Side-chain recognition between a nanobody and a KOW domain-containing protein

The target was a KOW domain-containing protein, and the binder was a nanobody of 125 residues. Every structure and effect described here was computed, and none rests on a binding measurement.

Target sequence: MKFTTGKYVEVNGTKFYQGERVQVVSKSGQGYVGRIIDIDDNSIHLNVIGISWEIQAFFDTIEYIGRAE

Starting nanobody: QVQLQESGGGTVQPGGSLKLSCSAAPELAKRATHMGWFRQAPGQEREFVAGIRWSSGKPYYADSVKGRFTISRDNAMNAVYLQMNSVKAEDTAVYYCAASLGFGRSSGRSAVDYWGQGTQVTVSS

This is the structural model for those sequences.
Amino acid sequence: MKFTTGKYVEVNGTKFYQGERVQVVSKSGQGYVGRIIDIDDNSIHLNVIGISWEIQAFFDTIEYIGRAE
Amino acid sequence: QVQLQESGGGTVQPGGSLKLSCSAAPELAKRATHMGWFRQAPGQEREFVAGIRWSSGKPYYADSVKGRFTISRDNAMNAVYLQMNSVKAEDTAVYYCAASLGFGRSSGRSAVDYWGQGTQVTVSS
């Protein structure tokens, strides 16, 4: 029997795993669509389409997170 | 007020080495999530070279410099470094130090919130 675990963040019962594409909107209304490349205790790290630089999104700044196509 | 200050630019022969430094103002270093380097050759758009996650020191690189350049940091000095080895003519550019404050904390639409003044690197035989 083989078990595989992944790194995730849970929001309102929904889990978002490392590698998933998400839309995030900040409390100030700024938004990105990007792939979760890492998750730590207080933030997610995204590769955003069109940006070659990492973006760190702290949980306390996120108003909305959802899966993106 | 100067927030990021580069140094170490100059002329180097192909195949040679050069180390760039960037010091950050203490208030910027307390808030930054990422620091790193971009470069711009004449007539070209500014392109990413290397970055480092400030909290962990985890580096990441553009494909064109992997294996040749190394980014590092000194937390006590609020500094980030770019060790350039095996340089090529295509590495000739103005190199800019960059810093970001993170999503939802930035003052603009760009992923980079602060830029240095730039330091010229010229690879010439």
């Amino acid at each position: 029997m083989k078990f595989t675990t992944g790194k995730y963040v849970e929001v309102n019962g929904t889990k978002f795993y490392q590698g998933e594409r998400v839309q995030v909107v900040s409390k100030s209304g700024q938004g990105y669509v990007g792939r979760i490349i890492d998750i730590d205790d207080n933030s997610i790290h995204l590769n955003v389409i069109g940006i070659s630089w990492e973006i760190q999104a702290f949980f306390d700044t996120i108003e909305y997170i959802g899966r993106a196509e | 007020q100067v927030q990021l200050q580069e140094s170490g630019g100059g002329t180097v022969q192909p195949g040679g080495s050069l180390k760039l430094s960037c010091s950050a103002a203490p208030e910027l270093a307390k808030r930054a999530t990422h620091m790193g380097w971009f470069r711009q050759a004449p007539g070209q758009e500014r392109e990413f070279v290397a970055g480092i996650r400030w909290s962990s020191g985890k580096p990441y690189y553009a494909d064109s410099v992997k294996g040749r350049f190394t980014i590092s940091r000194d937390n006590a000095m609020n500094a980030v470094y770019l060790q350039m080895n095996s340089v090529k003519a295509e590495d000739t550019a103005v190199y800019y130090c960059a810093a970001s404050l993170g999503f939802g904390r930035s003052s603009g639409r760009s992923a980079v919130d602060y830029w240095g003044q730039g330091t010229q690197v010229t690879v010439s035989s």

In the starting design, numbered sequentially along each chain, the nanobody gathered around Trp53, a loop residue of the target. His34 of CDR1, the framework residues Phe38 and Phe48, and several CDR3 residues all lay against this tryptophan. From CDR2, Arg53 formed salt bridges with the target's Asp38 and Glu54, while Tyr60 hydrogen-bonded to the Glu54 backbone. In CDR3, Phe103 rested on a patch that included the target's Val24, Tyr32 and Ala57, and Arg105 paired with the target's Asp60. Each mutant was compared with its parent, the best design up to that point.

1. With arginine in place of Lys58 in CDR2, the modelled interface improved. Both side chains only grazed the target's Asp38, and a few contacts elsewhere were lost, including the hydrogen bond from the nanobody's His34 to the target's Glu54. Arginine's broad guanidinium group may suit the nearby carboxylate, but the contacts did not account for the gain. This mutant became the parent.

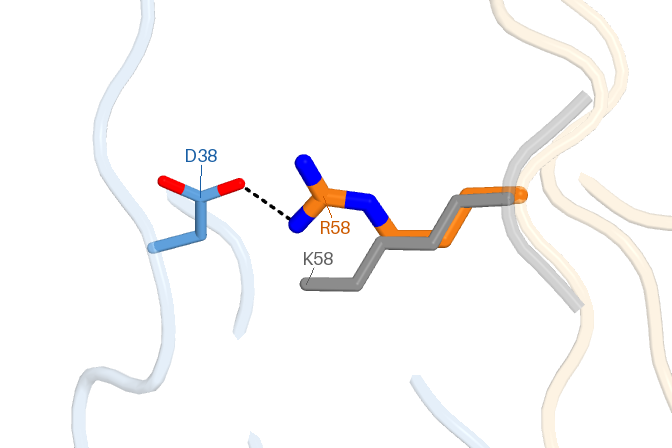
Arginine (orange) in place of Lys58 (gray), with the target's Asp38 (blue). Here and below, any dashes link polar atoms that lie close in one sampled model; the text goes by what most predictions agree on, which may be fewer bonds.

2. Tyrosine in place of Arg105 in CDR3 was predicted to destabilize the complex greatly. The arginine had lain against the target's Phe58 and formed a salt bridge with Asp60. A neutral ring cannot supply that charge pairing, which may explain the loss, although the mutant could not be placed reliably on the target.

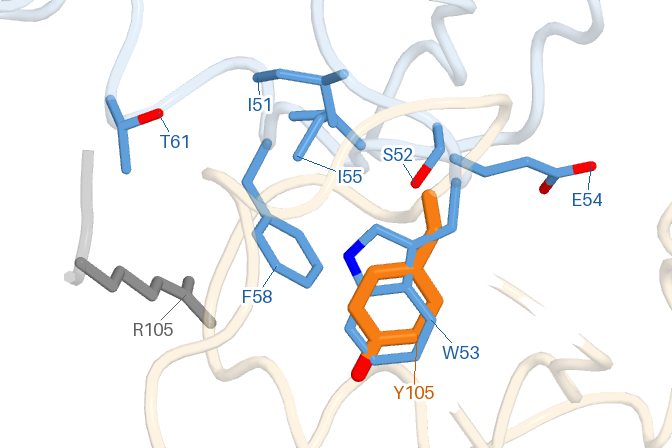
Tyrosine in place of Arg105, overlaid on the parent's pose, with target residues including Trp53, Phe58 and Thr61.

3. Glycine in place of Arg53 in CDR2 gave a poorer predicted binder. The arginine had bridged two acidic target residues, Asp38 and Glu54, and touched His45. Glycine made no lasting contact, presumably leaving this acidic patch short of a positive partner.

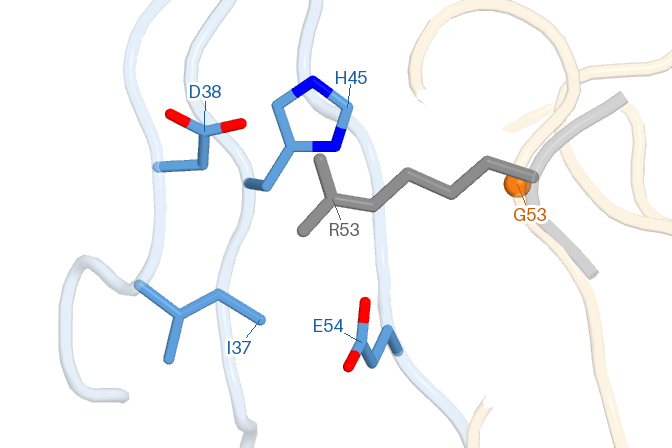
Glycine in place of Arg53, with the target's Asp38, His45 and Glu54.

4. With alanine in place of Pro59 in CDR2, predicted affinity decreased. The proline had made no persistent contact with the target, and the mutant's pose was uncertain, so contacts offered no explanation. Proline restricts the backbone and may have helped to position its neighbours, Arg58 and Tyr60.

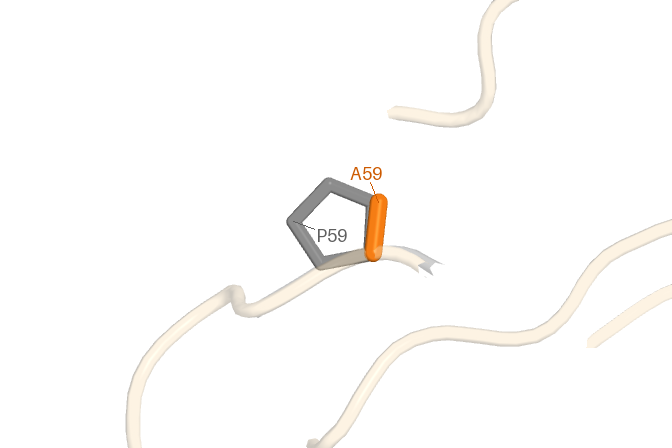
Alanine in place of Pro59, with no target residue near enough to be shown.

5. When tyrosine stood in place of Gly104 in CDR3, the modelled interface deteriorated. The glycine had just brushed the target's Ser26, Ser28 and Thr61. No dependable pose emerged for the mutant, but a large ring may have lacked room there or disturbed a loop shape that glycine allowed.

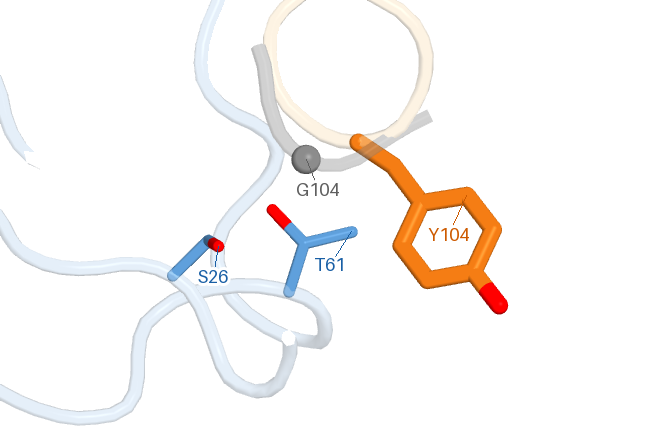
Tyrosine in place of Gly104, with the target's Ser26 and Thr61.

6. Tyrosine in place of Phe103 in CDR3 made the nanobody a poorer predicted binder. The phenylalanine had nestled against the target's Val24, Val25, Ser26, Gln30, Gly31, Tyr32 and Ala57, with a main-chain hydrogen bond to Gln56. The added hydroxyl may have been hard to fit or to satisfy in this partly nonpolar site, though the mutant's placement remained in doubt.

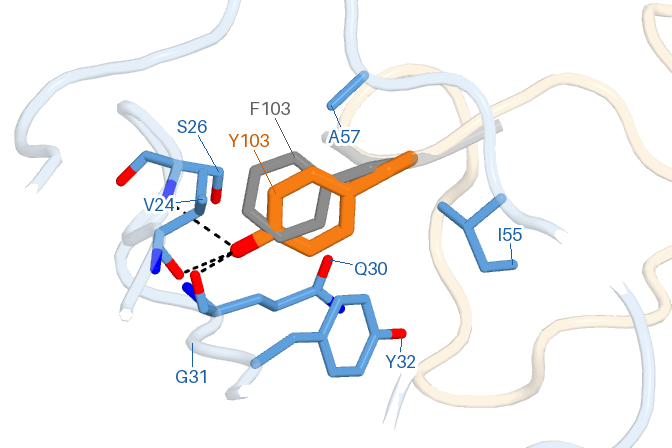
Tyrosine in place of Phe103, with target residues including Val24, Tyr32, Ile55 and Ala57.

7. Serine in place of His34 in CDR1 left predicted affinity essentially unchanged. Histidine had touched the target's Trp53, Glu54, Ile55 and Gln56, whereas serine reached only Trp53. The histidine's additional contacts therefore seemed to bring little net benefit. The parent was retained.

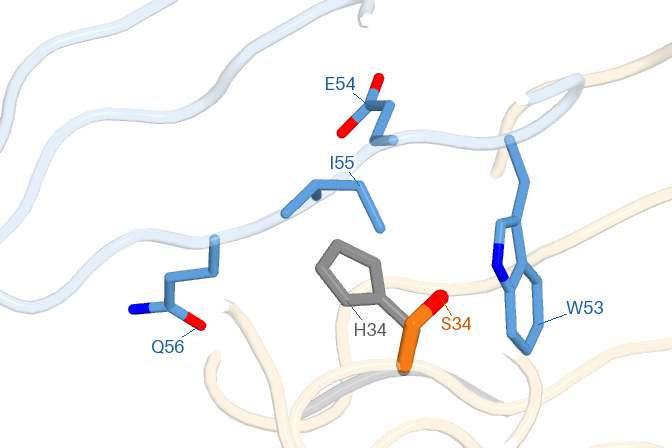
Serine in place of His34, with the target's Trp53, Glu54, Ile55 and Gln56.

8. With tryptophan in place of Arg105, predicted affinity decreased sharply. This change removed the side chain that had paired with the target's Asp60 and lain on Phe58, and the resulting pose was unreliable. Taken with the tyrosine mutant, it suggested that aromatic surface was no substitute for a flexible, positively charged side chain here.

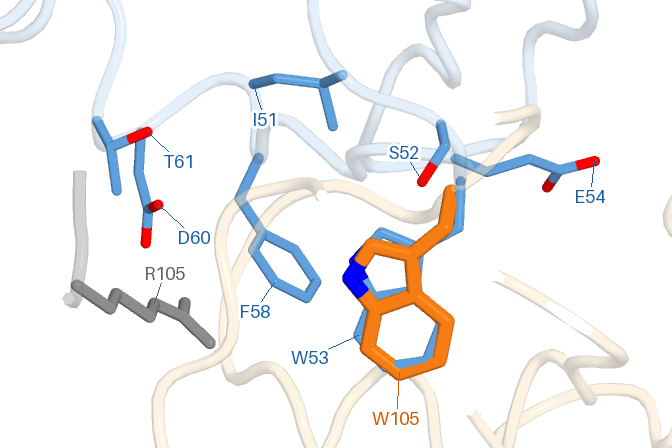
Tryptophan in place of Arg105, overlaid on the parent's pose, with target residues including Phe58, Asp60 and Thr61.

9. Asparagine in place of His34 was predicted to stabilize the complex greatly. Like serine, it kept the contact with the target's Trp53 and gave up those with Glu54, Ile55 and Gln56. The contacts thus did not explain why asparagine fared so much better. Its amide, intermediate in size between the other two side chains, may simply have fitted best beside the tryptophan. This mutant became the parent.

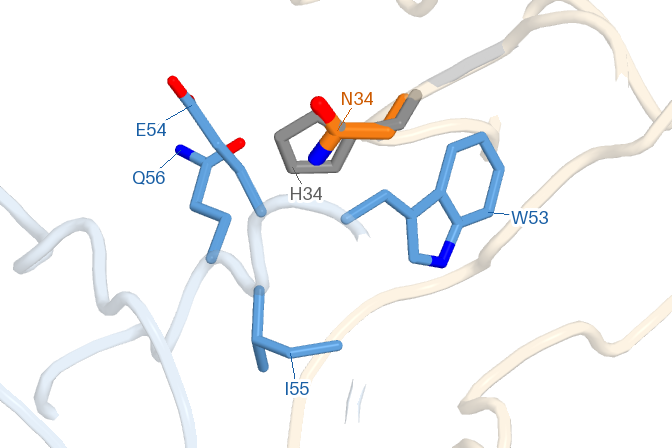
Asparagine in place of His34, with the target's Trp53, Glu54, Ile55 and Gln56.

10. Serine in place of Gly36 in CDR1 produced a much poorer predicted binder. The glycine had made only glancing contact with the target's Trp53, and the mutant had no trustworthy pose. One reading was that the absence of a side chain left space that the tryptophan needed.

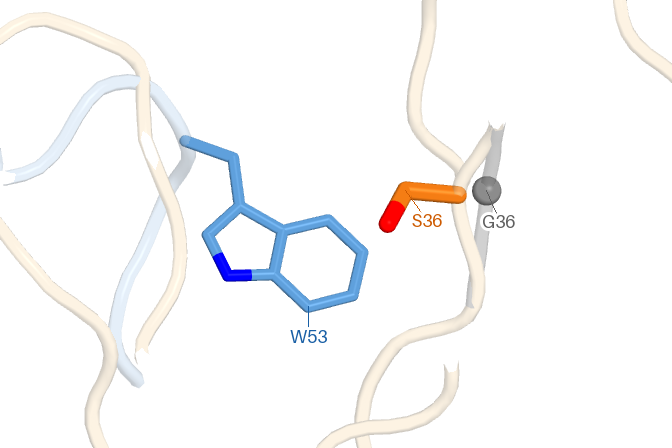
Serine in place of Gly36, overlaid on the parent's pose, with the target's Trp53.

11. With isoleucine in place of Tyr60 in CDR2, the modelled interface deteriorated severely. Tyrosine had lain against the target's Trp53 and Glu54 and hydrogen-bonded to the Glu54 backbone, while isoleucine merely skimmed Ser52. The nanobody's Gly104 also lost a backbone hydrogen bond to the target's Ser28. Gains elsewhere, including a bond from the nanobody's Asn34 to the Glu54 backbone, did not compensate. The shorter, branched side chain apparently could replace neither the ring nor its hydroxyl.

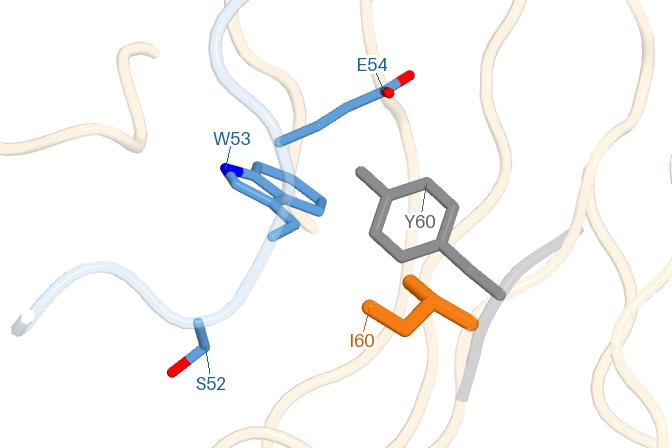
Isoleucine in place of Tyr60, with the target's Ser52, Trp53 and Glu54.

12. Leucine in place of Arg109 in CDR3 had no appreciable effect on predicted affinity. Arginine had been in marginal contact with the target's Ile51, and leucine was equally marginal at Tyr32. The position appeared peripheral, with little need for a charge, and the change was not kept.

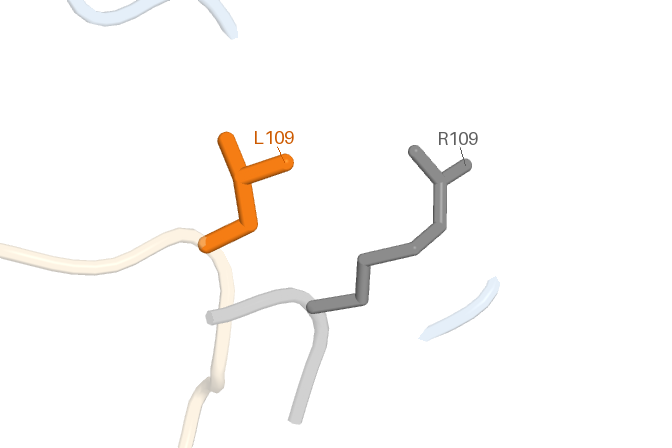
Leucine in place of Arg109, with no target residue within drawing distance.

13. Asparagine in place of Phe103 was predicted to destabilize the complex substantially. The main-chain bond to the target's Gln56 survived, as did contacts with Tyr32 and Ala57, but those with Val24, Val25, Ser26, Gln30 and Ile62 disappeared. The nanobody's Gly104 also lost its backbone bond to Gln30. Together with the tyrosine mutant, this implied that the site preferred a wholly nonpolar ring, and that backbone pairing alone was insufficient.

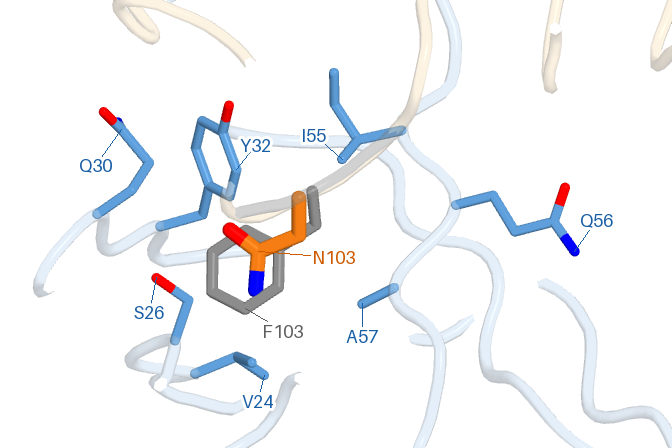
Asparagine in place of Phe103, with target residues including Val24, Ser26, Tyr32, Gln56 and Ala57.

14. With aspartate in place of Ser110 in CDR3, predicted affinity increased. Serine had made no consistent contact. Aspartate lay against the target's Ser52 and hydrogen-bonded to both its side chain and its backbone. The main chain at position 110 also bonded to the target's Trp53, while the neighbouring Ala111 lost such a bond. The longer side chain probably brought hydrogen-bond acceptors within reach of this loop. This mutant became the parent.

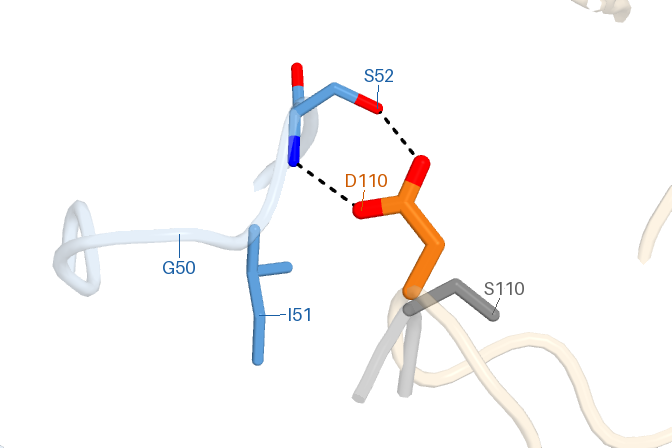
Aspartate in place of Ser110, with the target's Gly50, Ile51 and Ser52.

15. Aspartate in place of Gly36 caused a large decrease in predicted affinity. The glycine had sat at the edge of the target's Trp53, and the mutant's position could not be established. Because neutral serine had also fared badly, crowding or a disturbed nanobody backbone was a likelier common cause than charge.

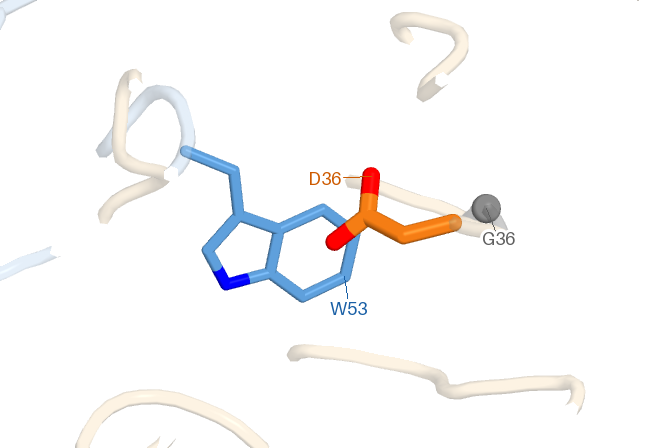
Aspartate in place of Gly36, overlaid on the parent's pose, with the target's Trp53.

16. With asparagine in place of Asp110, the modelled interface was about as good as before. The amide gave up the close packing against the target's Ser52 but kept both hydrogen bonds to it, and the main-chain bond to Trp53 persisted. Hydrogen bonding therefore seemed to matter more than negative charge. Aspartate was retained.

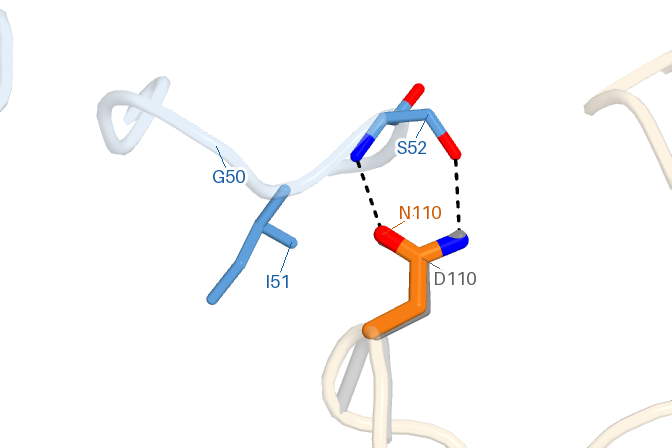
Asparagine in place of Asp110, with the target's Gly50, Ile51 and Ser52.

The best design overall carried three changes: asparagine in place of His34, arginine in place of Lys58 and aspartate in place of Ser110. It was a far better predicted binder than the starting nanobody, and its interface was modelled with confidence. In this complex, Arg58 joined Arg53 in forming a salt bridge with the target's Asp38.

Final nanobody: QVQLQESGGGTVQPGGSLKLSCSAAPELAKRATNMGWFRQAPGQEREFVAGIRWSSGRPYYADSVKGRFTISRDNAMNAVYLQMNSVKAEDTAVYYCAASLGFGRSSGRDAVDYWGQGTQVTVSS

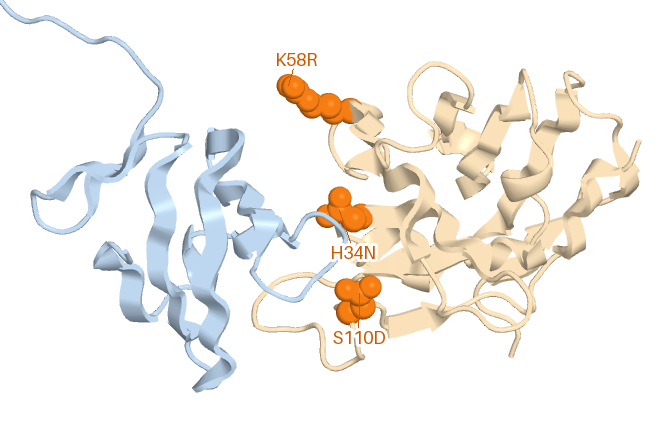
The whole final complex, with the target in pale blue, the nanobody in pale orange and the side chains that differ from the start as orange spheres.

The predictions favored a binder that enclosed the target's Trp53 without crowding it, with asparagine at nanobody position 34, glycine at 36 and tyrosine at 60, the last also bonding to the target's Glu54 backbone. They favored arginines at 53 and 58 facing the acidic patch around the target's Asp38, phenylalanine at 103 on the surface around Val24, Tyr32 and Ala57, and aspartate or asparagine at 110 to bond with Ser52. Pro59, Gly104 and Arg105 of the nanobody were best left in place, although the uncertain poses of their mutants left the reasons open, while position 109 tolerated leucine. The changes to avoid, by these predictions, were adding side chains at glycines 36 and 104, putting polar groups at 103, exchanging Arg105 for an aromatic residue, and removing the charge at 53 or the phenolic ring at 60.